A binder at this site on a bacterial tetratricopeptide repeat protein has to deal with a mostly helical surface of mixed chemistry. Basic side chains (R79, R86, R98) and acidic ones (D83, D106, E109) lie among hydrophobic residues such as F89, L110 and L112, so covering the greasy parts also means accommodating charges of both signs.

The target sequence: MTAMIQSFDWEGTLEVCNEMLRDDPDHLGALEMLAKAQWLGGHYKEVIHTTNHLLRLNPHEPGYRYTRGMAYLSMGQLRRSADDLRMAFAQSKNSAFRAQVSCALDAVELWLAEEPASVARYGELAGLGQNSGSMTSLRVH

The starting antibody Fv: VH: QVQLVQSGAEVKKPGASVKVSCKASGYTFTDDSAHWVRQAPGQGLEYMGWINRGGDVTNYAQKFQGRVTMTRDTSISTVYMEVRRLRSDDTAVYYCATRYGPDFVWGQGTLVTVSS VL: DIVMTQSPSSLSASVGDRVTITCRASQNVDIYAHWYQHEPGKAPKLLIYAASNLAGGVTSRFSGSGSGTDFTLTISTLQPEDFATYYCLQDNKYPFTFGGGTKVDIK

This is the structural model for those sequences.
Amino acid sequence: MTAMIQSFDWEGTLEVCNEMLRDDPDHLGALEMLAKAQWLGGHYKEVIHTTNHLLRLNPHEPGYRYTRGMAYLSMGQLRRSADDLRMAFAQSKNSAFRAQVSCALDAVELWLAEEPASVARYGELAGLGQNSGSMTSLRVH
Amino acid sequence: QVQLVQSGAEVKKPGASVKVSCKASGYTFTDDSAHWVRQAPGQGLEYMGWINRGGDVTNYAQKFQGRVTMTRDTSISTVYMEVRRLRSDDTAVYYCATRYGPDFVWGQGTLVTVSS
Amino acid sequence: DIVMTQSPSSLSASVGDRVTITCRASQNVDIYAHWYQHEPGKAPKLLIYAASNLAGGVTSRFSGSGSGTDFTLTISTLQPEDFATYYCLQDNKYPFTFGGGTKVDIK
């Protein structure tokens, strides 16, 4: 536990979360911590799987939609990203969160409309997504 | 509740232009993309194009390139669609729509009739 | 532009019938095909989004399936209010494109 909570140990954090989830597969705190660790480790496919689970438990939480949308963006899945970002915007009345989501959504829709010659520019898309990367709660209050 | 209210029906001659307005009202700011769709008499739905939330990016279906212009005035929550060099086969009901979650909120439609 | 080929273009059915409508995209549209019901004088109504998700307030008589290029709308037990025209729409790539429509008439 101690070594797993120290900063920079994302692999250890994953192990702790997985142990907690063996005891309670629907533990929200563990799932959220798992998604954060996966995100910071660049494991975007796993972030999507974890946020899918969170959305089964809380389908109307805009923070989970935002997190999955940003993971899709980091993988170059522009249409799926836009879908989740649009839902996150619609599901929240928090003005700061809506502004953050709108900024990301505008960029994604621009790239979709331009039919980019290469989705291999996902590094630029991931950079945009990283602008809001924080270890804060995935839930929007 | 978000509502889209479009300008009234218009009768035009071939070669003229028409500009249809679409104003959002009701629920506070659903600033999202605006889309235009038309339906000619006895025909199916036909997508025309799109303007982004900020009004600075447009994308038109190939059939309408060069004849259609979409603009947006965000200060009054209004979108405009103009069709130039009208032909008789441009007679249709024109709908505006805006994204809201997985759905669209649709305007009531505007009949544009093009006849000599 | 992506072509959405919808079939049949029309069909006749009785109340209680099972109705199946198909739509084929000219290129892969992932899960991003949607189904609309349209009656003259009304705005289009979303029934199914992203291939298989039931829209809010829509009866479970409607279901959808498919991915990639082949999509299906099913009405399990046709009701009097279901006699309308149905359209598929893809929004995976701009410009969005509708299918040609399927008119469902009373037999």

All structures and binding outcomes here come from computer prediction, not experiment. Numbering runs sequentially along each chain. Binder residues are labelled heavy-chain or light-chain, and unlabelled residues belong to the target. Each mutant is built on and compared with the template, meaning the best design so far.

## Mutant 1: heavy-chain G54P and D56S

When heavy-chain G54P and D56S are modeled together in CDR-H2, the complex is stabilized. Neither original residue makes a lasting contact. The new proline rests against D106, while the serine stays unengaged. Proline may add surface and stiffen the loop, and losing an aspartate may help near an acidic patch, but their contributions cannot be separated. Both enter the template.

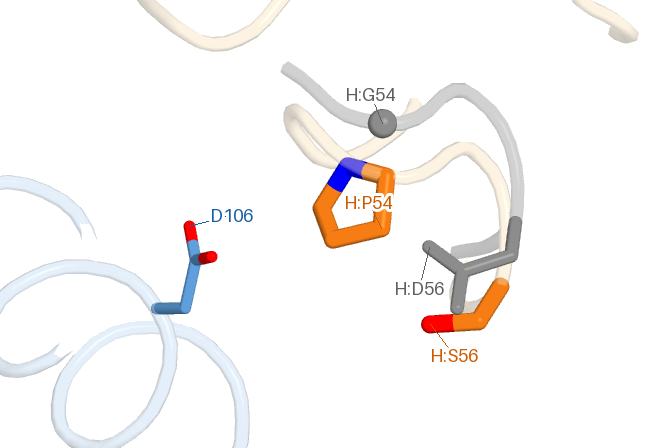
Heavy-chain G54P and D56S with target D106; old side chains are gray, new ones orange and target residues blue. Each close-up shows one of several predicted models, with close polar atoms joined by dashes; the text follows the consensus of the predictions, so the two can differ.

## Mutant 2: heavy-chain V57T

Next is heavy-chain V57T, also in CDR-H2, which enhances predicted binding. Valine and threonine both lie against L110, so the contacts do not explain the gain. Threonine keeps the branched shape while swapping a methyl for a hydroxyl, which might suit a partly exposed position. The change is kept.

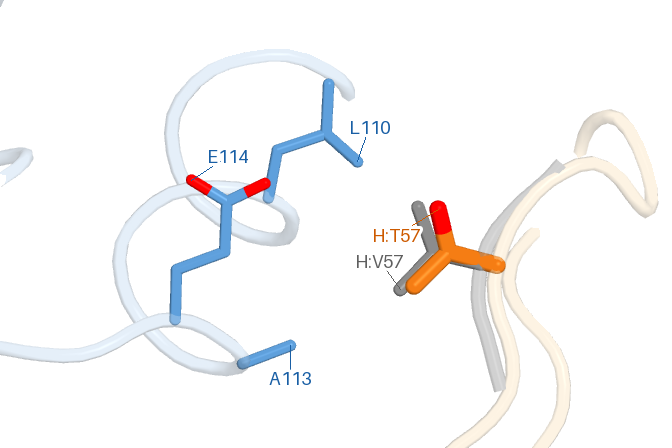
Heavy-chain V57T with target L110, A113 and E114.

## Mutant 3: heavy-chain D31W and R99E

Computed for heavy-chain D31W and R99E: much weaker binding, with no reliable placement on the target. In the template, heavy-chain D31 (CDR-H1) touches F89 and forms a salt bridge with R98. Heavy-chain R99 (CDR-H3) lies against R86, close to the positive charges of both R86 and R79.

Glutamate looks like a natural partner for those arginines, but it is shorter and may sacrifice packing. Meanwhile, tryptophan removes a charge pair and adds bulk. Either could be responsible, and the template stands.

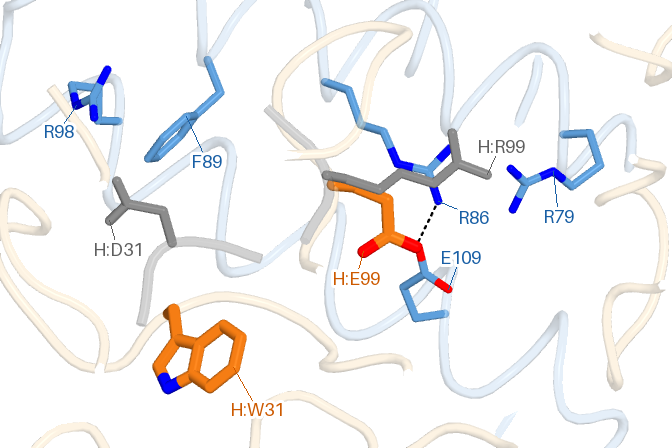
Heavy-chain R99E and D31W with target R79, R86, F89, R98 and E109.

## Mutant 4: heavy-chain P102V

Modeling heavy-chain P102V in CDR-H3 destabilizes the complex. The proline only grazes M87, and valine holds no contact at all. The salt bridge from heavy-chain D31 to R98 also disappears, suggesting that the proline helps set the loop shape and thus how the binder sits. Proline stays.

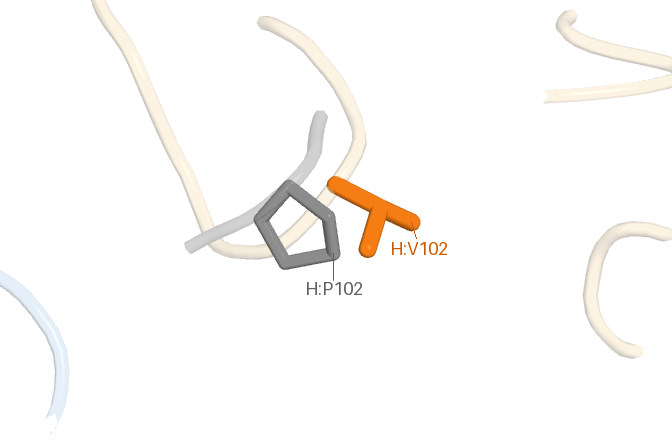
Heavy-chain P102V, with the old binder overlaid on the new pose.

## Mutant 5: heavy-chain F29N, D32F and R99Q, light-chain N92D

This mutant combines heavy-chain F29N, D32F and R99Q with light-chain N92D, and predicted binding improves. Heavy-chain position 29 is out of contact before and after. Heavy-chain D32F gives up a salt bridge with R86 but also removes a negative charge near E109, and the phenylalanine finds no steady partner. Heavy-chain Q99 still packs against R86, now with a hydrogen bond in place of like-charge proximity. Light-chain position 92, in CDR-L3, keeps a faint touch on R79 and loses one on L112.

Elsewhere, heavy-chain Y100 in CDR-H3 settles against F89 and A90 and hydrogen-bonds to R98. Heavy-chain D31 lets go of F89 and R98, and light-chain D30 loses its salt bridge to R80. The tyrosine's new contacts plausibly outweigh these losses, though no single change can be credited. All four carry forward.

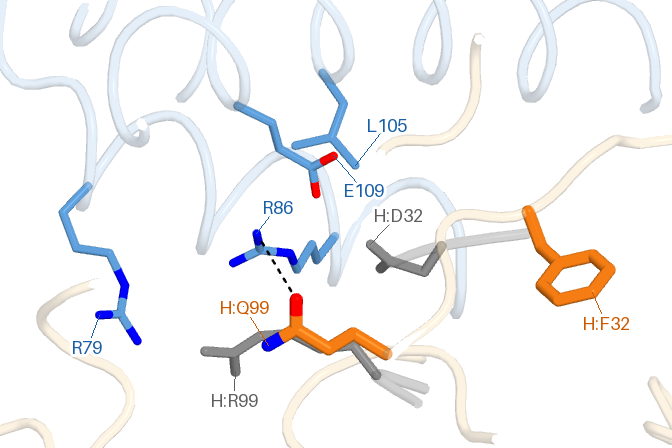
Heavy-chain R99Q and D32F with target R79, R86, L105 and E109.

## Mutant 6: heavy-chain R53K

Computed for heavy-chain R53K in CDR-H2: far weaker binding, without a dependable pose. The arginine forms a salt bridge with D106. Lysine keeps the charge but lacks the flat guanidinium group and its spread of hydrogen-bond donors, so reach and geometry probably matter here as well. Arginine is retained.

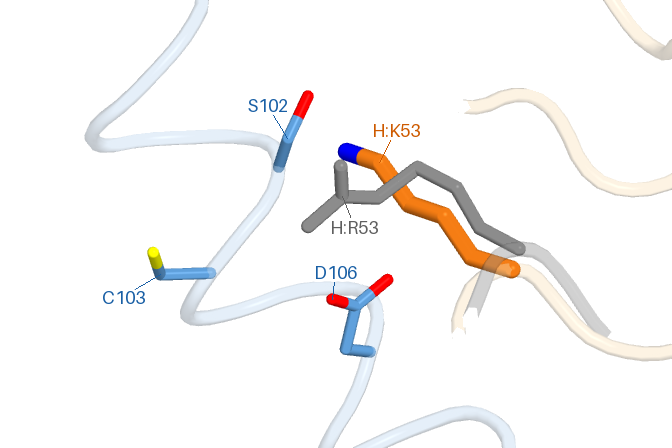
Heavy-chain R53K, overlaid on the template's pose, with target S102, C103 and D106.

## Mutant 7: heavy-chain N52F

When heavy-chain N52F is modeled, the complex is strongly destabilized and its arrangement becomes uncertain. The asparagine has no lasting target contact, so no lost interaction explains this. A large ring may crowd the interface or distort CDR-H2 right beside heavy-chain R53. The change is dropped.

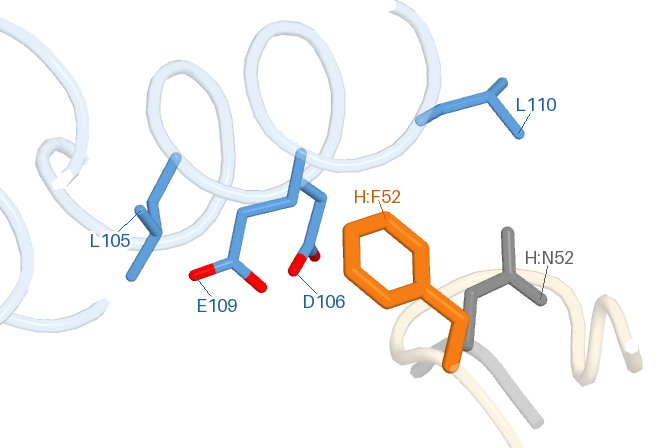
Heavy-chain N52F with target L105, D106, E109 and L110.

## Mutant 8: heavy-chain Q99R

Here heavy-chain Q99R restores the starting residue, and predicted binding is enhanced. The hydrogen bond to R86 goes, the packing remains, and a positive charge again sits near R79 and R86. These contacts alone do not explain the improvement, although arginines can stack on each other despite their charge.

The reversal suggests that mutant 5 owes its gain to its other changes. Arginine returns to the template.

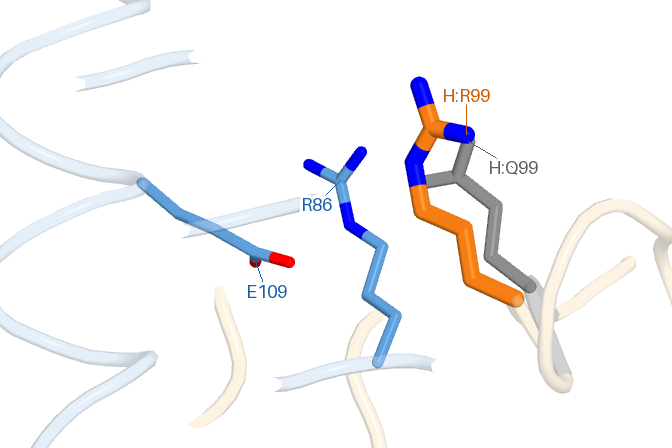
Heavy-chain Q99R with target R86 and E109.

## Mutant 9: heavy-chain P54R, T57V and Y100V, light-chain Y94K

Computed for heavy-chain P54R, T57V and Y100V plus light-chain Y94K: much weaker binding and no trustworthy pose. In the template, heavy-chain P54 meets D106 and heavy-chain T57 meets L110. Heavy-chain Y100 covers F89 and A90 while hydrogen-bonding to R98 and the A90 backbone, and light-chain Y94 (CDR-L3) rests on L112 and A113.

Valine cannot make those side-chain hydrogen bonds, and lysine brings a charge to a hydrophobic patch. The valine at heavy-chain 57 also undoes an earlier gain. The blame cannot be apportioned, and none is kept.

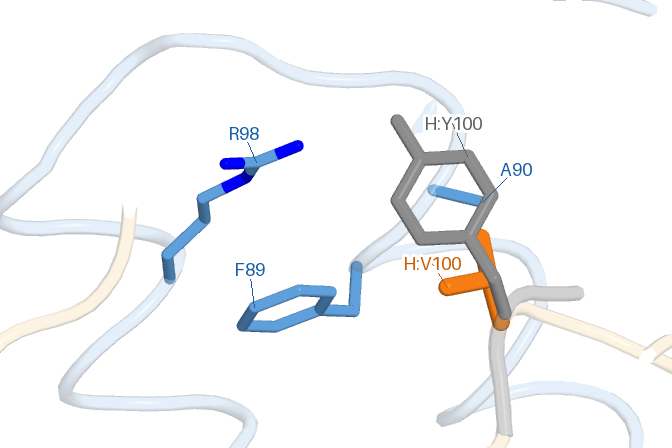
Heavy-chain Y100V, overlaid on the template's pose, with target F89, A90 and R98.

## Mutant 10: heavy-chain R99K, Y100L and P102S, light-chain Y32I

With heavy-chain R99K, Y100L and P102S and light-chain Y32I modeled, the complex is severely destabilized and cannot be placed with confidence. The three CDR-H3 residues replaced span R86, M87, F89, A90 and R98. Light-chain Y32 (CDR-L1) lies along R79 and hydrogen-bonds to D83.

Aliphatic replacements keep some of tyrosine's hydrophobicity but lose its ring and hydroxyl, and serine may loosen the loop. Any of the four could contribute, and the template is unchanged.

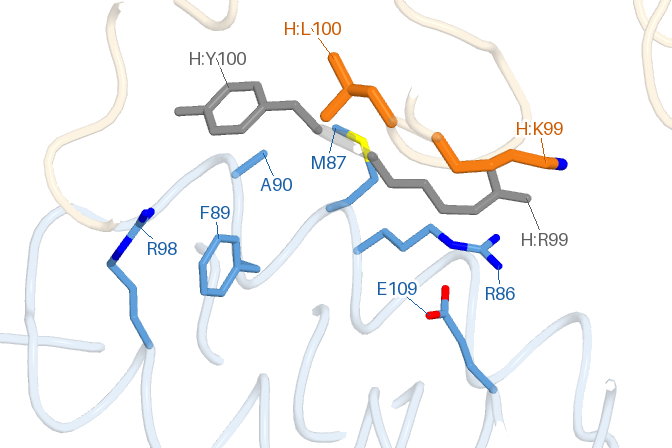
Heavy-chain Y100L and R99K with target R86, M87, F89, A90, R98 and E109.

## Mutant 11: heavy-chain R53D

Heavy-chain R53D is examined alone. It sharply diminishes predicted binding and leaves the pose unresolved. Arginine packs against S102 and pairs with D106, whereas aspartate is short and would offer D106 a like charge. Together with the lysine result, this points to a need for arginine's shape as well as its charge, so it stays.

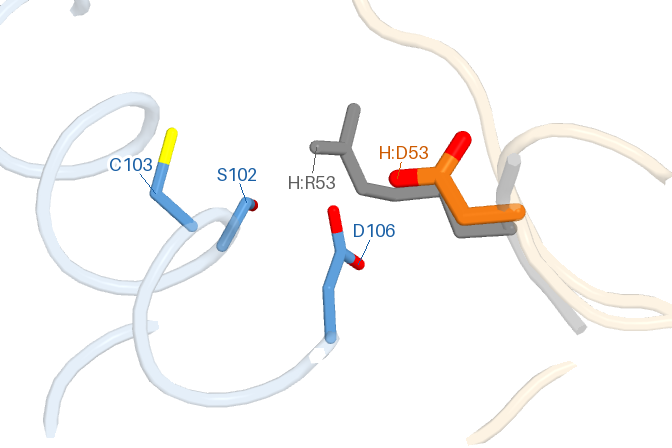
Heavy-chain R53D, overlaid on the template's pose, with target S102, C103 and D106.

## Mutant 12: heavy-chain Y27L

Computed for heavy-chain Y27L in CDR-H1: essentially unaltered binding. Neither residue holds a target contact, which probably explains why this ring is dispensable. With no clear gain, the template keeps tyrosine.

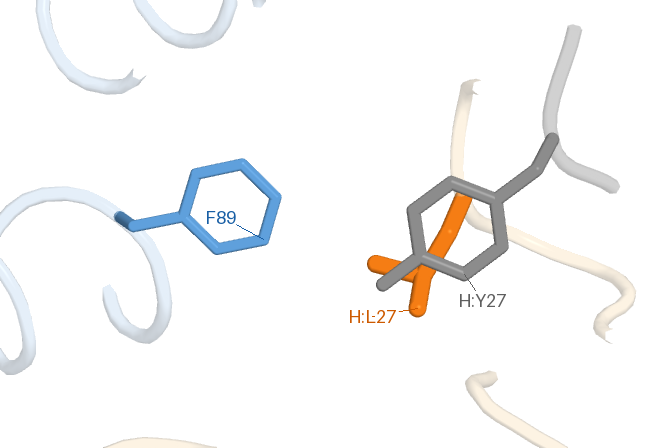
Heavy-chain Y27L with target F89.

## Mutant 13: heavy-chain Y100V and G101T

When heavy-chain Y100V and G101T are modeled, the complex is greatly destabilized, with no convincing pose. Valine would forfeit the tyrosine's hydrogen bonds and much of its coverage of F89 and A90. The neighboring glycine skims R86, M87 and A90, where a branched threonine may not fit. Either could account for the loss, and both are discarded.

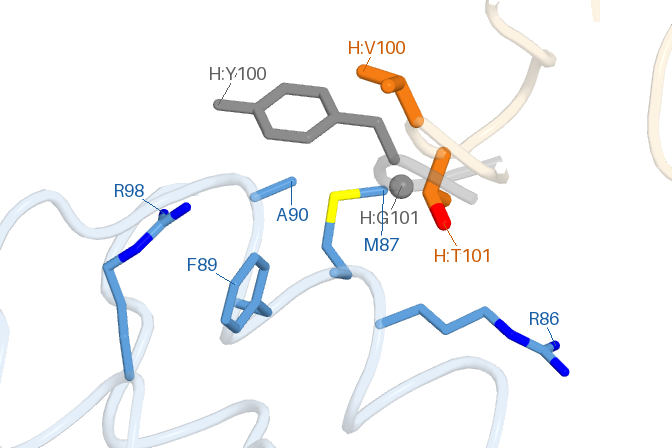
Heavy-chain Y100V and G101T with target R86, M87, F89, A90 and R98.

## Mutant 14: heavy-chain Y27G, S33V and R53Y, light-chain Y32L

Here heavy-chain Y27G, S33V and R53Y join light-chain Y32L. Predicted binding falls steeply, and no reliable pose emerges. Heavy-chain Y27 is out of contact, and heavy-chain S33 only brushes E109. The likelier costs are losing heavy-chain R53's salt bridge to D106 and light-chain Y32's hydrogen bond to D83, though this mutant isolates neither. The template stands.

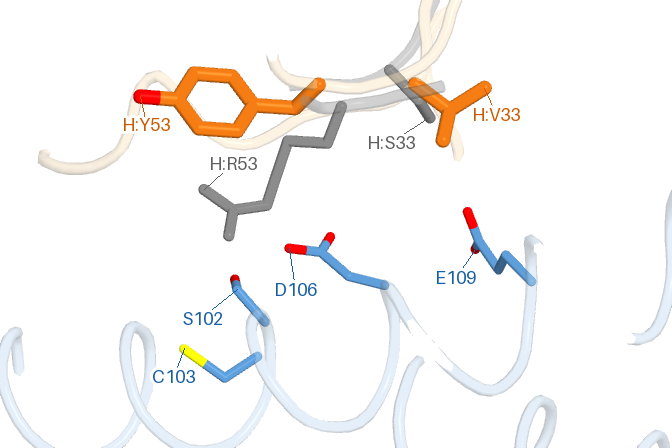
Heavy-chain R53Y and S33V, overlaid on the template's pose, with target S102, C103, D106 and E109.

## What this target wants

The best design is mutant 8, with a confidently modeled interface and far better predicted binding than the start. It carries heavy-chain F29N, D32F, G54P, D56S and V57T, plus light-chain N92D.

Its sequence: VH: QVQLVQSGAEVKKPGASVKVSCKASGYTNTDFSAHWVRQAPGQGLEYMGWINRPGSTTNYAQKFQGRVTMTRDTSISTVYMEVRRLRSDDTAVYYCATRYGPDFVWGQGTLVTVSS VL: DIVMTQSPSSLSASVGDRVTITCRASQNVDIYAHWYQHEPGKAPKLLIYAASNLAGGVTSRFSGSGSGTDFTLTISTLQPEDFATYYCLQDDKYPFTFGGGTKVDIK

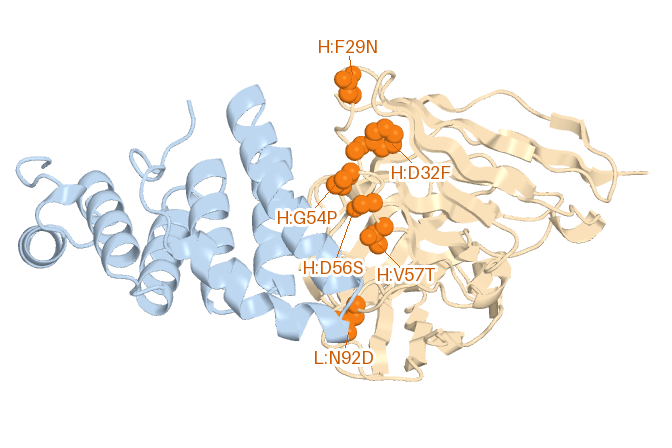
The final complex, with the target pale blue, the binder pale orange and side chains that differ from the start as orange spheres.

In the heavy chain, single changes show that the predictions favor arginine at 53 facing D106, threonine over valine at 57 against L110, arginine over glutamine at 99 against R86, and proline over valine at 102 beside M87.

The modeled interface also favors tyrosines that combine packing with hydrogen bonding: heavy-chain Y100 at F89, A90 and R98, and light-chain Y32 at R79 and D83. Light-chain Y94 covers L112 and A113. Every mutant replacing one of these three is predicted to bind far worse, but each includes other changes. Heavy-chain P54 on D106 is likewise never isolated, while heavy-chain W50 on A113 and the salt bridge from light-chain D91 to R79 go untested.

The predictions argue against lysine or aspartate at heavy-chain 53, a bulky ring at heavy-chain 52 and, less certainly, a branched residue at heavy-chain 101. They also caution against designing by charge alone, since the best design gives up several salt bridges and keeps an arginine next to two of the target's own.